# Editing a nanobody against ribosomal protein uL13

The site on large ribosomal subunit protein uL13 from the Parcubacteria group poses a problem of mixed chemistry. Valine and leucine on a helix offer nonpolar surface, but glutamine, histidines, lysines and an arginine lie close by. A binder must cover the oily patch without stripping water from polar groups and leaving them unpartnered.

All structures and binding effects here are inferred by computation, not observed.

Target: MTMARIIHTIDAADKIAGRLASQIAVLLQGKHKPSYQPNIDGGDAVHIENAGKMRFSGKKLEKKVYHRFTGYPGGIRTTRLSELFENRPEHVLRMMVQNMLPKNKLRNGMLKRLSFVKDKK

Starting nanobody: QVQLQESGGGLVQAGGSLRLSCAAAGRTSSIFATGWFRQAPGKEREFVGTMFSDISFTYYADSVKGRFIISRDNAKNTVYLQMNSLKPEDTAVYYCAAVTGPDLREEGYKYWGQGTQVTVSS

Co-folded model of the target and the binder:
Amino acid sequence: MTMARIIHTIDAADKIAGRLASQIAVLLQGKHKPSYQPNIDGGDAVHIENAGKMRFSGKKLEKKVYHRFTGYPGGIRTTRLSELFENRPEHVLRMMVQNMLPKNKLRNGMLKRLSFVKDKK
Amino acid sequence: QVQLQESGGGLVQAGGSLRLSCAAAGRTSSIFATGWFRQAPGKEREFVGTMFSDISFTYYADSVKGRFIISRDNAKNTVYLQMNSLKPEDTAVYYCAAVTGPDLREEGYKYWGQGTQVTVSS
Repeated sequence: MTMARIIHTIDAADKIAGRLASQIAVLLQGKHKPSYQPNIDGGDAVHIENAGKMRFSGKKLEKKVYHRFTGYPGGIRTTRLSELFENRPEHVLRMMVQNMLPKNKLRNGMLKRLSFVKDKK
Repeated sequence: QVQLQESGGGLVQAGGSLRLSCAAAGRTSSIFATGWFRQAPGKEREFVGTMFSDISFTYYADSVKGRFIISRDNAKNTVYLQMNSLKPEDTAVYYCAAVTGPDLREEGYKYWGQGTQVTVSS
């Protein structure tokens, strides 16, 4: 079966990050297509421009933190969303999309189709 | 909490064009996507196309791709369906529908208009 995948280029500037991540997740899964089946990876590719210019609703940028286990006792590390977004905005969006995808064998393939276009050119 | 109203239906000769409108009222900022569906007599309702509310994305059923164009006017809270090169098999009641979350299956569209009849004569 030949699956035609479309590449969607989306400008993230001024988009609310949570809503944008949900939209990306729909496109990566192919849930916008009537032919969608959960066990078939028929989704599209998404290229994101300007991830660093996303907005966040309310005060999430200031207040949200992420916890990470370091793999040894007492090793919980906390990172603020504002810090992570300043340094790695593409990673923030990728994490948000990853958390909205079903946890199955197709997930990594979907995430590979999410890419970020360099802004400086 | 979202009200939708279609307009613009009518009788048109094959090969002709018609533009449908879907005016939205109420909590229109909550709309994730607006879809167009159609139902011919004796057939199941079928997907025509969808448009996301705040990014430049549209998707069309294969049967209308290249002939139908979805657009919007955000100032009027209105989504349009431009139907070109109409064929008799496009005859149906056309519905617009809205969903407020990412579930774009037909069942996920919670707000529906009343429908507008499009008849394409040969």

Numbering runs sequentially along each chain, without an antibody scheme. CDR1, CDR2 and CDR3 are the binder's variable loops. Each step edits the incumbent, the best design so far.

## Step 1: I55Y

Binder I55, in CDR2, packs against target I10, K15 and Q23. Predicted affinity following I55Y turns out lower, so isoleucine stays.

The tyrosine finds no stable contact. Binder D54 loses its salt bridge to target R19, and binder Y59 trades target P34 for I6. The larger ring probably fits poorly and displaces the loop.

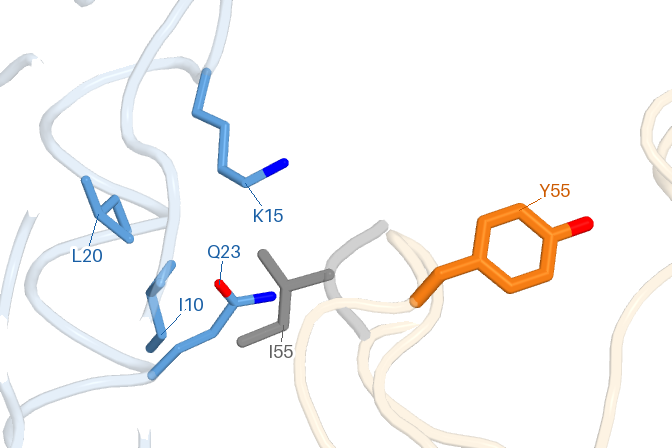
I55Y near target I10, K15, L20 and Q23, with the old side chain gray, the new one orange and target residues blue. Dashes in these pictures mark polar contacts in a single prediction; the text counts only contacts that most of the models share.

## Step 2: I55L and F57L

Leucine replaces both I55 and its CDR2 neighbor F57, which rests on target H8, L27 and H32. In predicted binding, the incumbent holds a large advantage.

The variant cannot be placed reliably on the target. Both positions remain nonpolar, which suggests that shape matters, though either edit could be responsible.

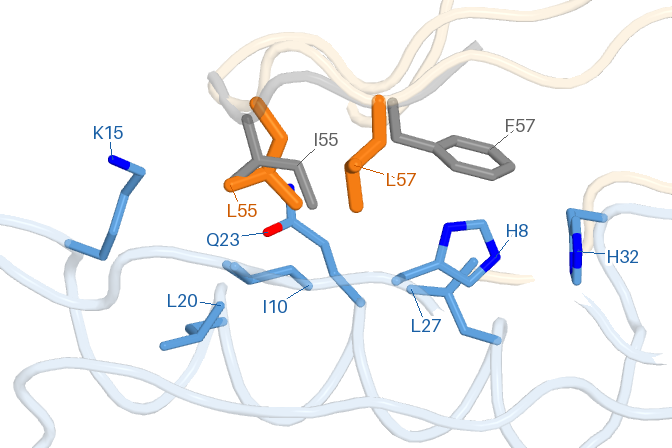
I55L and F57L with target H8, I10, K15, L20, Q23, L27 and H32.

## Step 3: T34V and T50I

Neither binder T34, in CDR1, nor T50, in CDR2, touches the target consistently. Modelled binding after T34V and T50I is better than the incumbent's, and both edits carry forward.

The new residues make no steady contact either. However, binder S53 exchanges its hydrogen bond to target R19 for a backbone hydrogen bond with Q23, and binder D54 settles against target K15. Replacing hydroxyls with hydrocarbon may improve the packing beneath the loops.

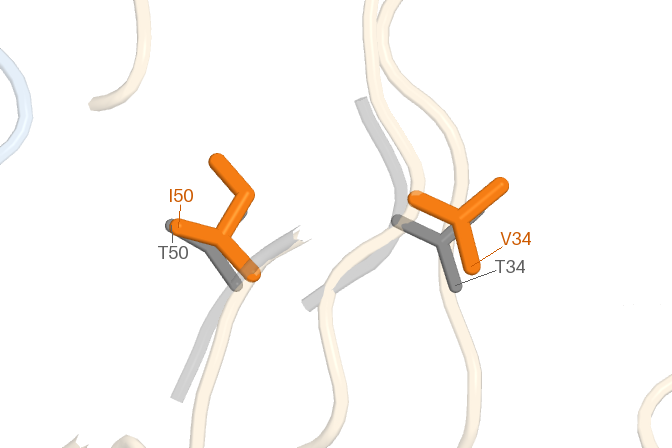
T34V and T50I, with no target residue near enough to draw.

## Step 4: S53K and F57W

In CDR2, S53 has its backbone hydrogen bond with target Q23, while F57 covers target H8, L27 and H32. Our model suggests that S53K with F57W greatly hinders recognition, and the pair is dropped.

No dependable complex emerges. Lysine may be repelled by target R19, or tryptophan may crowd its neighbors.

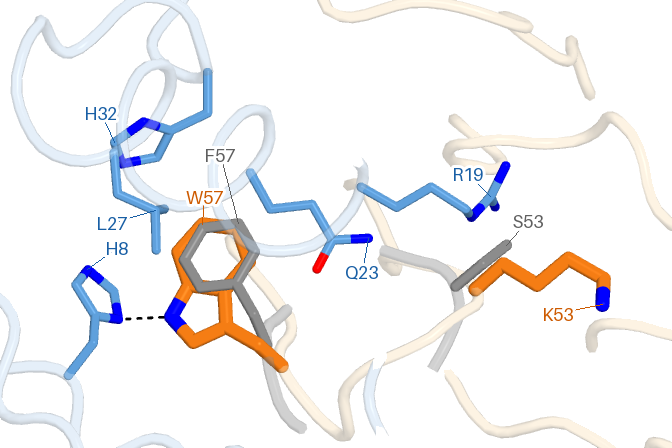
S53K and F57W with target H8, R19, Q23, L27 and H32.

## Step 5: F52N and Y59L

Also in CDR2, F52 lies against target Q23, V26 and L27, and Y59 against target H32, K33 and P34. With F52N and Y59L, predicted binding suffers badly, so both rings stay.

The binding geometry becomes uncertain. Removing broad aromatic faces from both the target's helix and its adjoining loop plausibly costs too much packing.

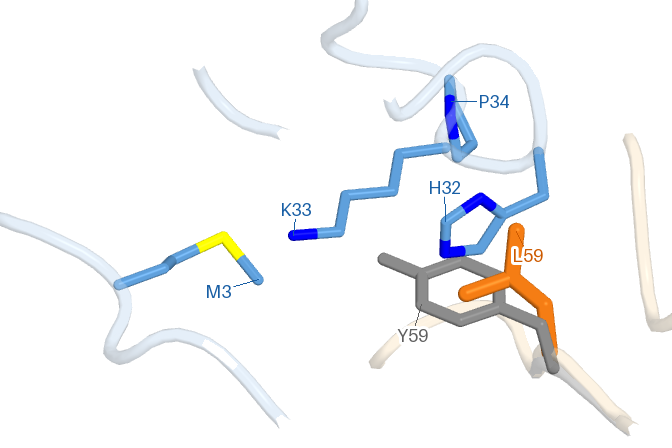
Y59L, overlaid on the earlier design's pose, with target M3, H32, K33 and P34.

## Step 6: I31Y and F57H

Binder I31, in CDR1, makes a backbone hydrogen bond with target R19, and binder F57 contacts target H8, L27 and H32. The binder bearing I31Y and F57H is expected to stick far worse than the incumbent, which stands.

The model settles on no clear arrangement. A polar histidine may suit target L27 poorly, but the tyrosine's bulk could equally be responsible.

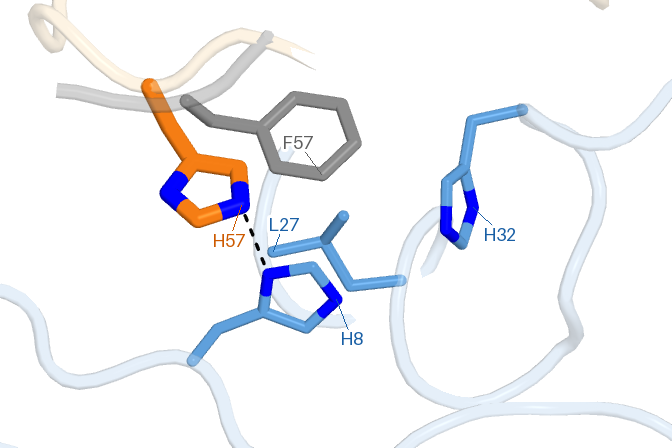
F57H with target H8, L27 and H32.

## Step 7: V99A

Binder V99, in CDR3, has no lasting contact with the target. Computed affinity following V99A turns out higher, and this variant becomes the incumbent.

Alanine makes no steady contact either, so the contacts do not explain the gain. A smaller side chain might let the loops settle more comfortably.

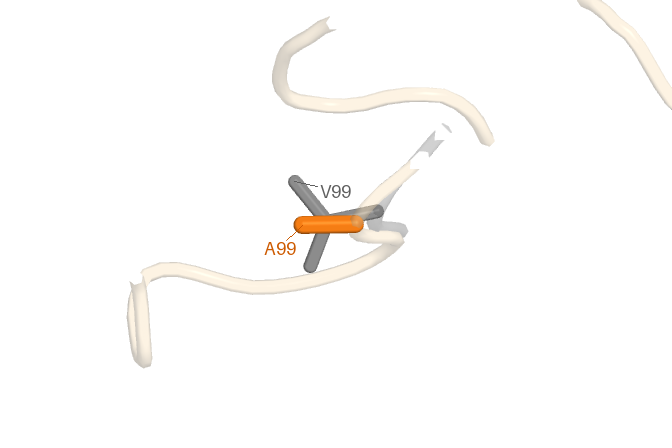
V99A, with no target residue within drawing range.

## Step 8: I50T

Binder I50 only grazes target H32, and I50T restores the starting threonine. Between variant and incumbent, predicted binding strongly favors the incumbent.

Threonine has no stable target contact, although binder D54 gains packing against target R19. This reversal isolates one edit from step 3 and indicates that isoleucine matters in the present design, perhaps by supporting the residues around it. The contribution of T34V remains unknown.

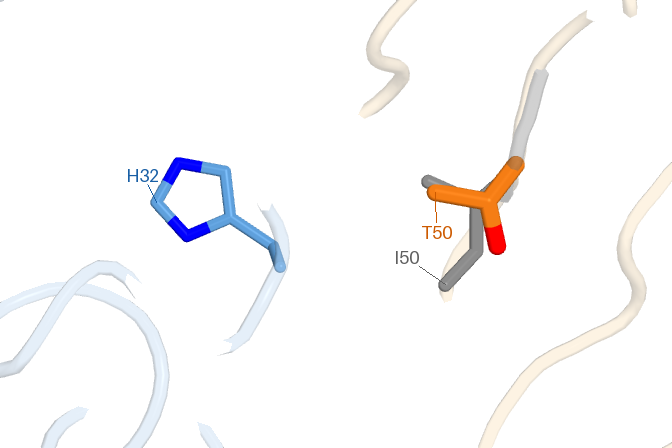
I50T with target H32.

## Step 9: I31P

Binder I31 meets target R19 through a backbone hydrogen bond. Modelled binding after I31P is about on par with that of the incumbent, which is retained.

Proline keeps the bond, while a second backbone bond to R19 shifts from binder S29 to S30. Proline has no amide hydrogen to donate, so the link probably uses its carbonyl oxygen, which every residue offers.

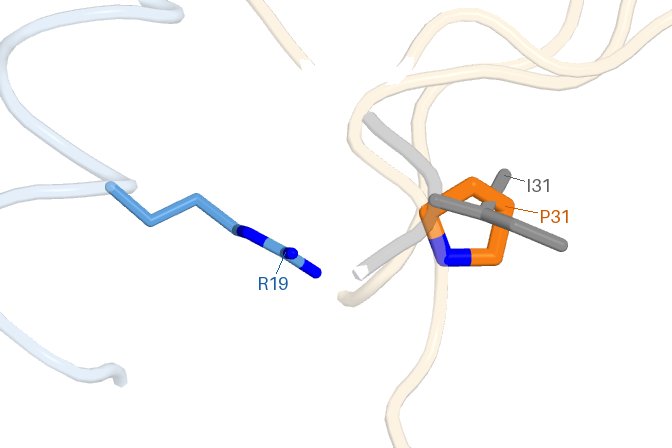
I31P with target R19.

## Step 10: I50P and S53R

Binder I50 brushes target H32, and binder S53 has a backbone bond with target Q23. Our model suggests that I50P with S53R severely impairs recognition, and neither is kept.

There is no trustworthy pose to inspect. Proline could distort the start of CDR2, and arginine would bring positive charge near target R19.

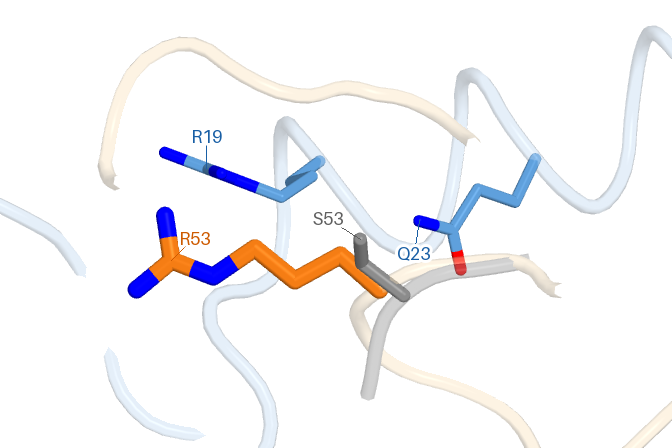
S53R with target R19 and Q23.

## Step 11: I31Q and P102K

Binder I31 bonds to target R19, while P102, in CDR3, lightly touches target S22 and V26. With I31Q and P102K, computed binding falls sharply, leaving the incumbent in place.

The new contacts cannot be assigned with confidence. Since position 31 accepts proline, suspicion leans toward P102K, which adds flexibility and positive charge beside a basic site, but glutamine is not cleared.

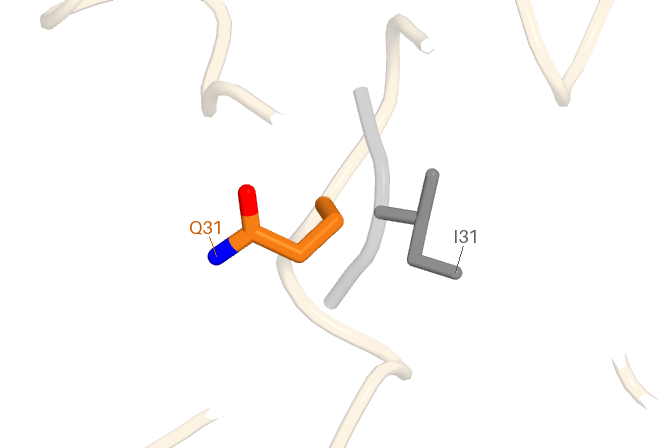
I31Q, with no target residue close enough to show.

## Step 12: D54A and F57L

Binder D54, in CDR2, leans on target K15 and forms a salt bridge with R19, while binder F57 meets target H8, L27 and H32. The binder bearing D54A and F57L is predicted to hold on far less well than the incumbent and is set aside.

Its placement is unreliable. Losing a negative charge near two basic residues may hurt, although F57L also features in the loss at step 2.

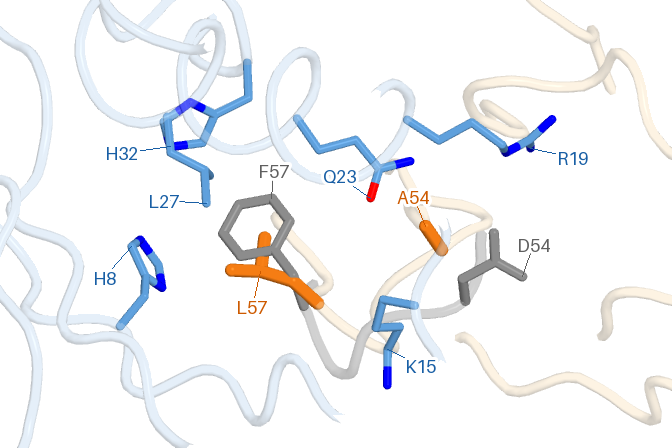
D54A and F57L with target H8, K15, R19, Q23, L27 and H32.

## Step 13: F52T

Binder F52 spans target Q23, V26 and L27 on the helix. Predicted affinity following F52T turns out far lower, so phenylalanine stays.

This edit alone leaves the model without a convincing complex. Threonine is probably too small and polar to cover the nonpolar patch, a reading that also fits the asparagine in step 5.

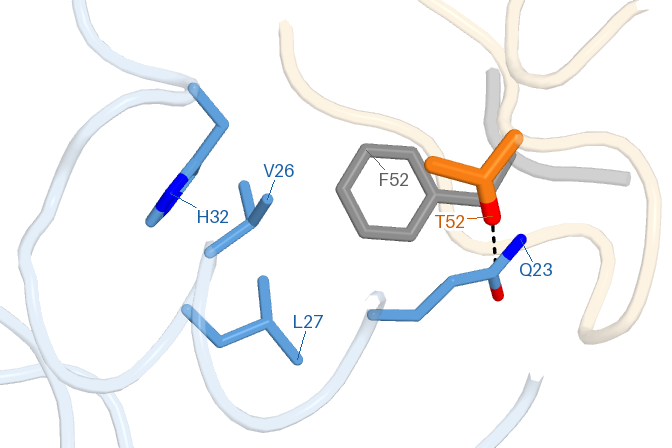
F52T with target Q23, V26, L27 and H32.

## Step 14: F32T and S53N

Binder F32, in CDR1, covers target S22, Q23 and V26, and binder S53 bonds with that same Q23. Against F32T with S53N, the incumbent wins by a wide margin in modelled binding.

No well-defined pose results. Losing another ring from the helix is a plausible cause, though the asparagine's effect cannot be separated.

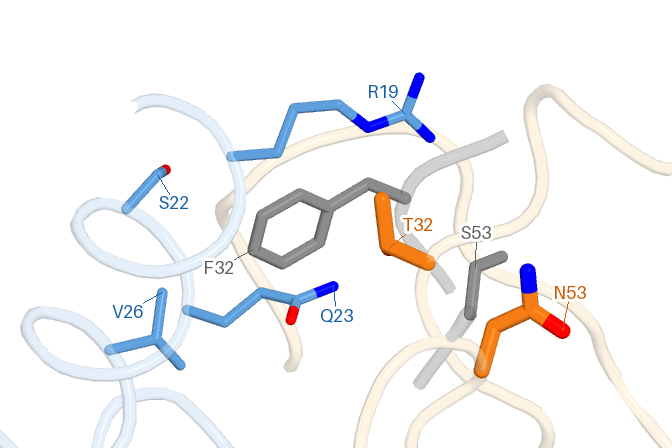
F32T and S53N with target R19, S22, Q23 and V26.

## Step 15: S53H

Binder S53, with its backbone bond to target Q23, now changes alone. Predicted binding after S53H is worse than the incumbent's, and the edit is discarded.

Histidine loses the bond and gains no steady contact. Its rigid ring may be hard to accommodate without moving the backbone.

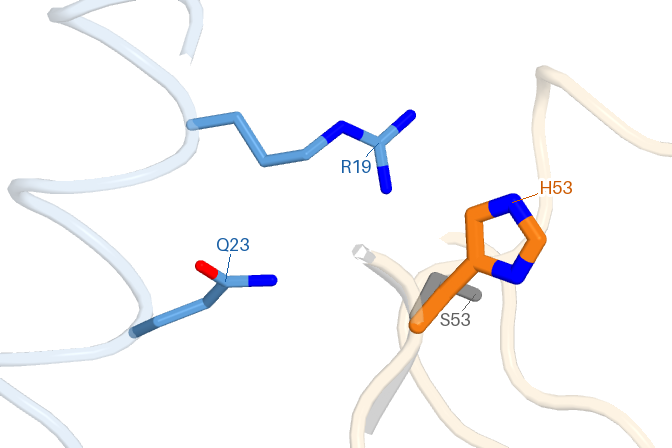
S53H with target R19 and Q23.

## Step 16: Y59F and L104F

Binder Y59 lies along target H32, K33 and P34, while L104, in CDR3, skims target V26, K31 and H32. Our model suggests that Y59F with L104F greatly weakens recognition, so the incumbent remains.

The variant's position on the target is unresolved. The lost hydroxyl may matter, or the added ring may lack room.

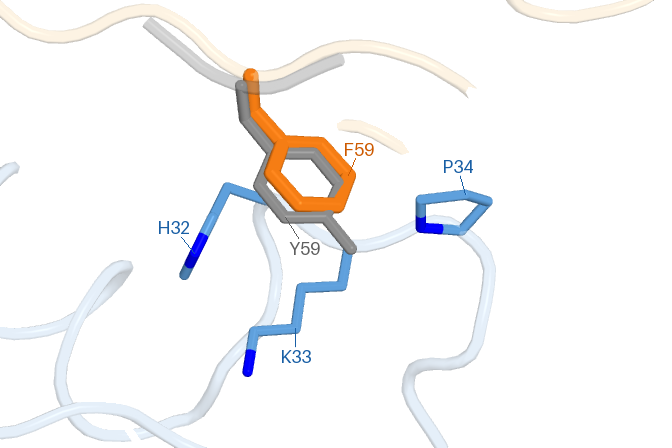
Y59F with target H32, K33 and P34.

## Step 17: S53Q and F57A

Binder S53 bonds with target Q23, and binder F57 packs against target H8, L27 and H32. With S53Q and F57A, predicted binding improves, and both edits are kept.

Glutamine preserves the backbone bond, and alanine still reaches H8 and L27, though not H32. Binder I50 now packs against target H32, binder F32 gains a backbone hydrogen bond with target Q23, and binder S56 hydrogen-bonds to the backbone of target T9. Removing the ring may let CDR2 sit closer than leucine, histidine or tryptophan would allow, but neither edit can be credited alone.

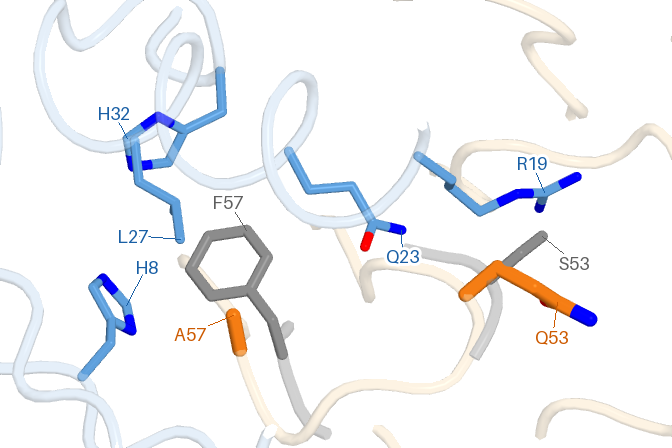
S53Q and F57A with target H8, R19, Q23, L27 and H32.

## What this target wants

The best design carries T34V, T50I, S53Q, F57A and V99A. It is predicted to bind far better than the starting nanobody, with a confidently modelled interface.

Final nanobody: QVQLQESGGGLVQAGGSLRLSCAAAGRTSSIFAVGWFRQAPGKEREFVGIMFQDISATYYADSVKGRFIISRDNAKNTVYLQMNSLKPEDTAVYYCAAATGPDLREEGYKYWGQGTQVTVSS

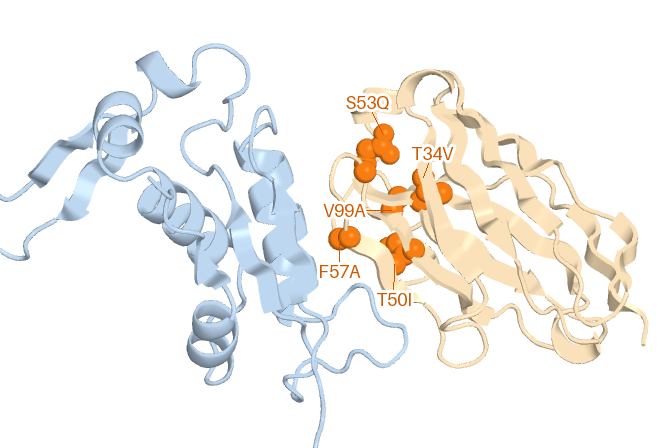
The final complex, with the target pale blue, the binder pale orange and side chains that differ from the start as orange spheres.

The predictions favor aromatic cover for the target helix around Q23 and V26, most clearly from binder F52 and probably from F32. Binder Y59, supported by F47 and L104, covers the target loop from H32 to P34. Isoleucine is preferred to tyrosine at binder position 55, beside target I10, and to threonine at 50. Away from direct contact, alanine is preferred to valine at 99.

Backbone hydrogen bonds serve the polar part of the site, linking binder S29 and I31 to target R19, binder F32 and Q53 to target Q23, and binder S56 to target T9. Glutamine at 53 together with a small alanine at 57 suits this network.

The predictions disfavor a small polar residue at binder position 52 and histidine at 53. More tentatively, since the evidence comes from paired edits, they argue against proline at 50 and against adding positive charge or removing negative charge opposite this basic surface.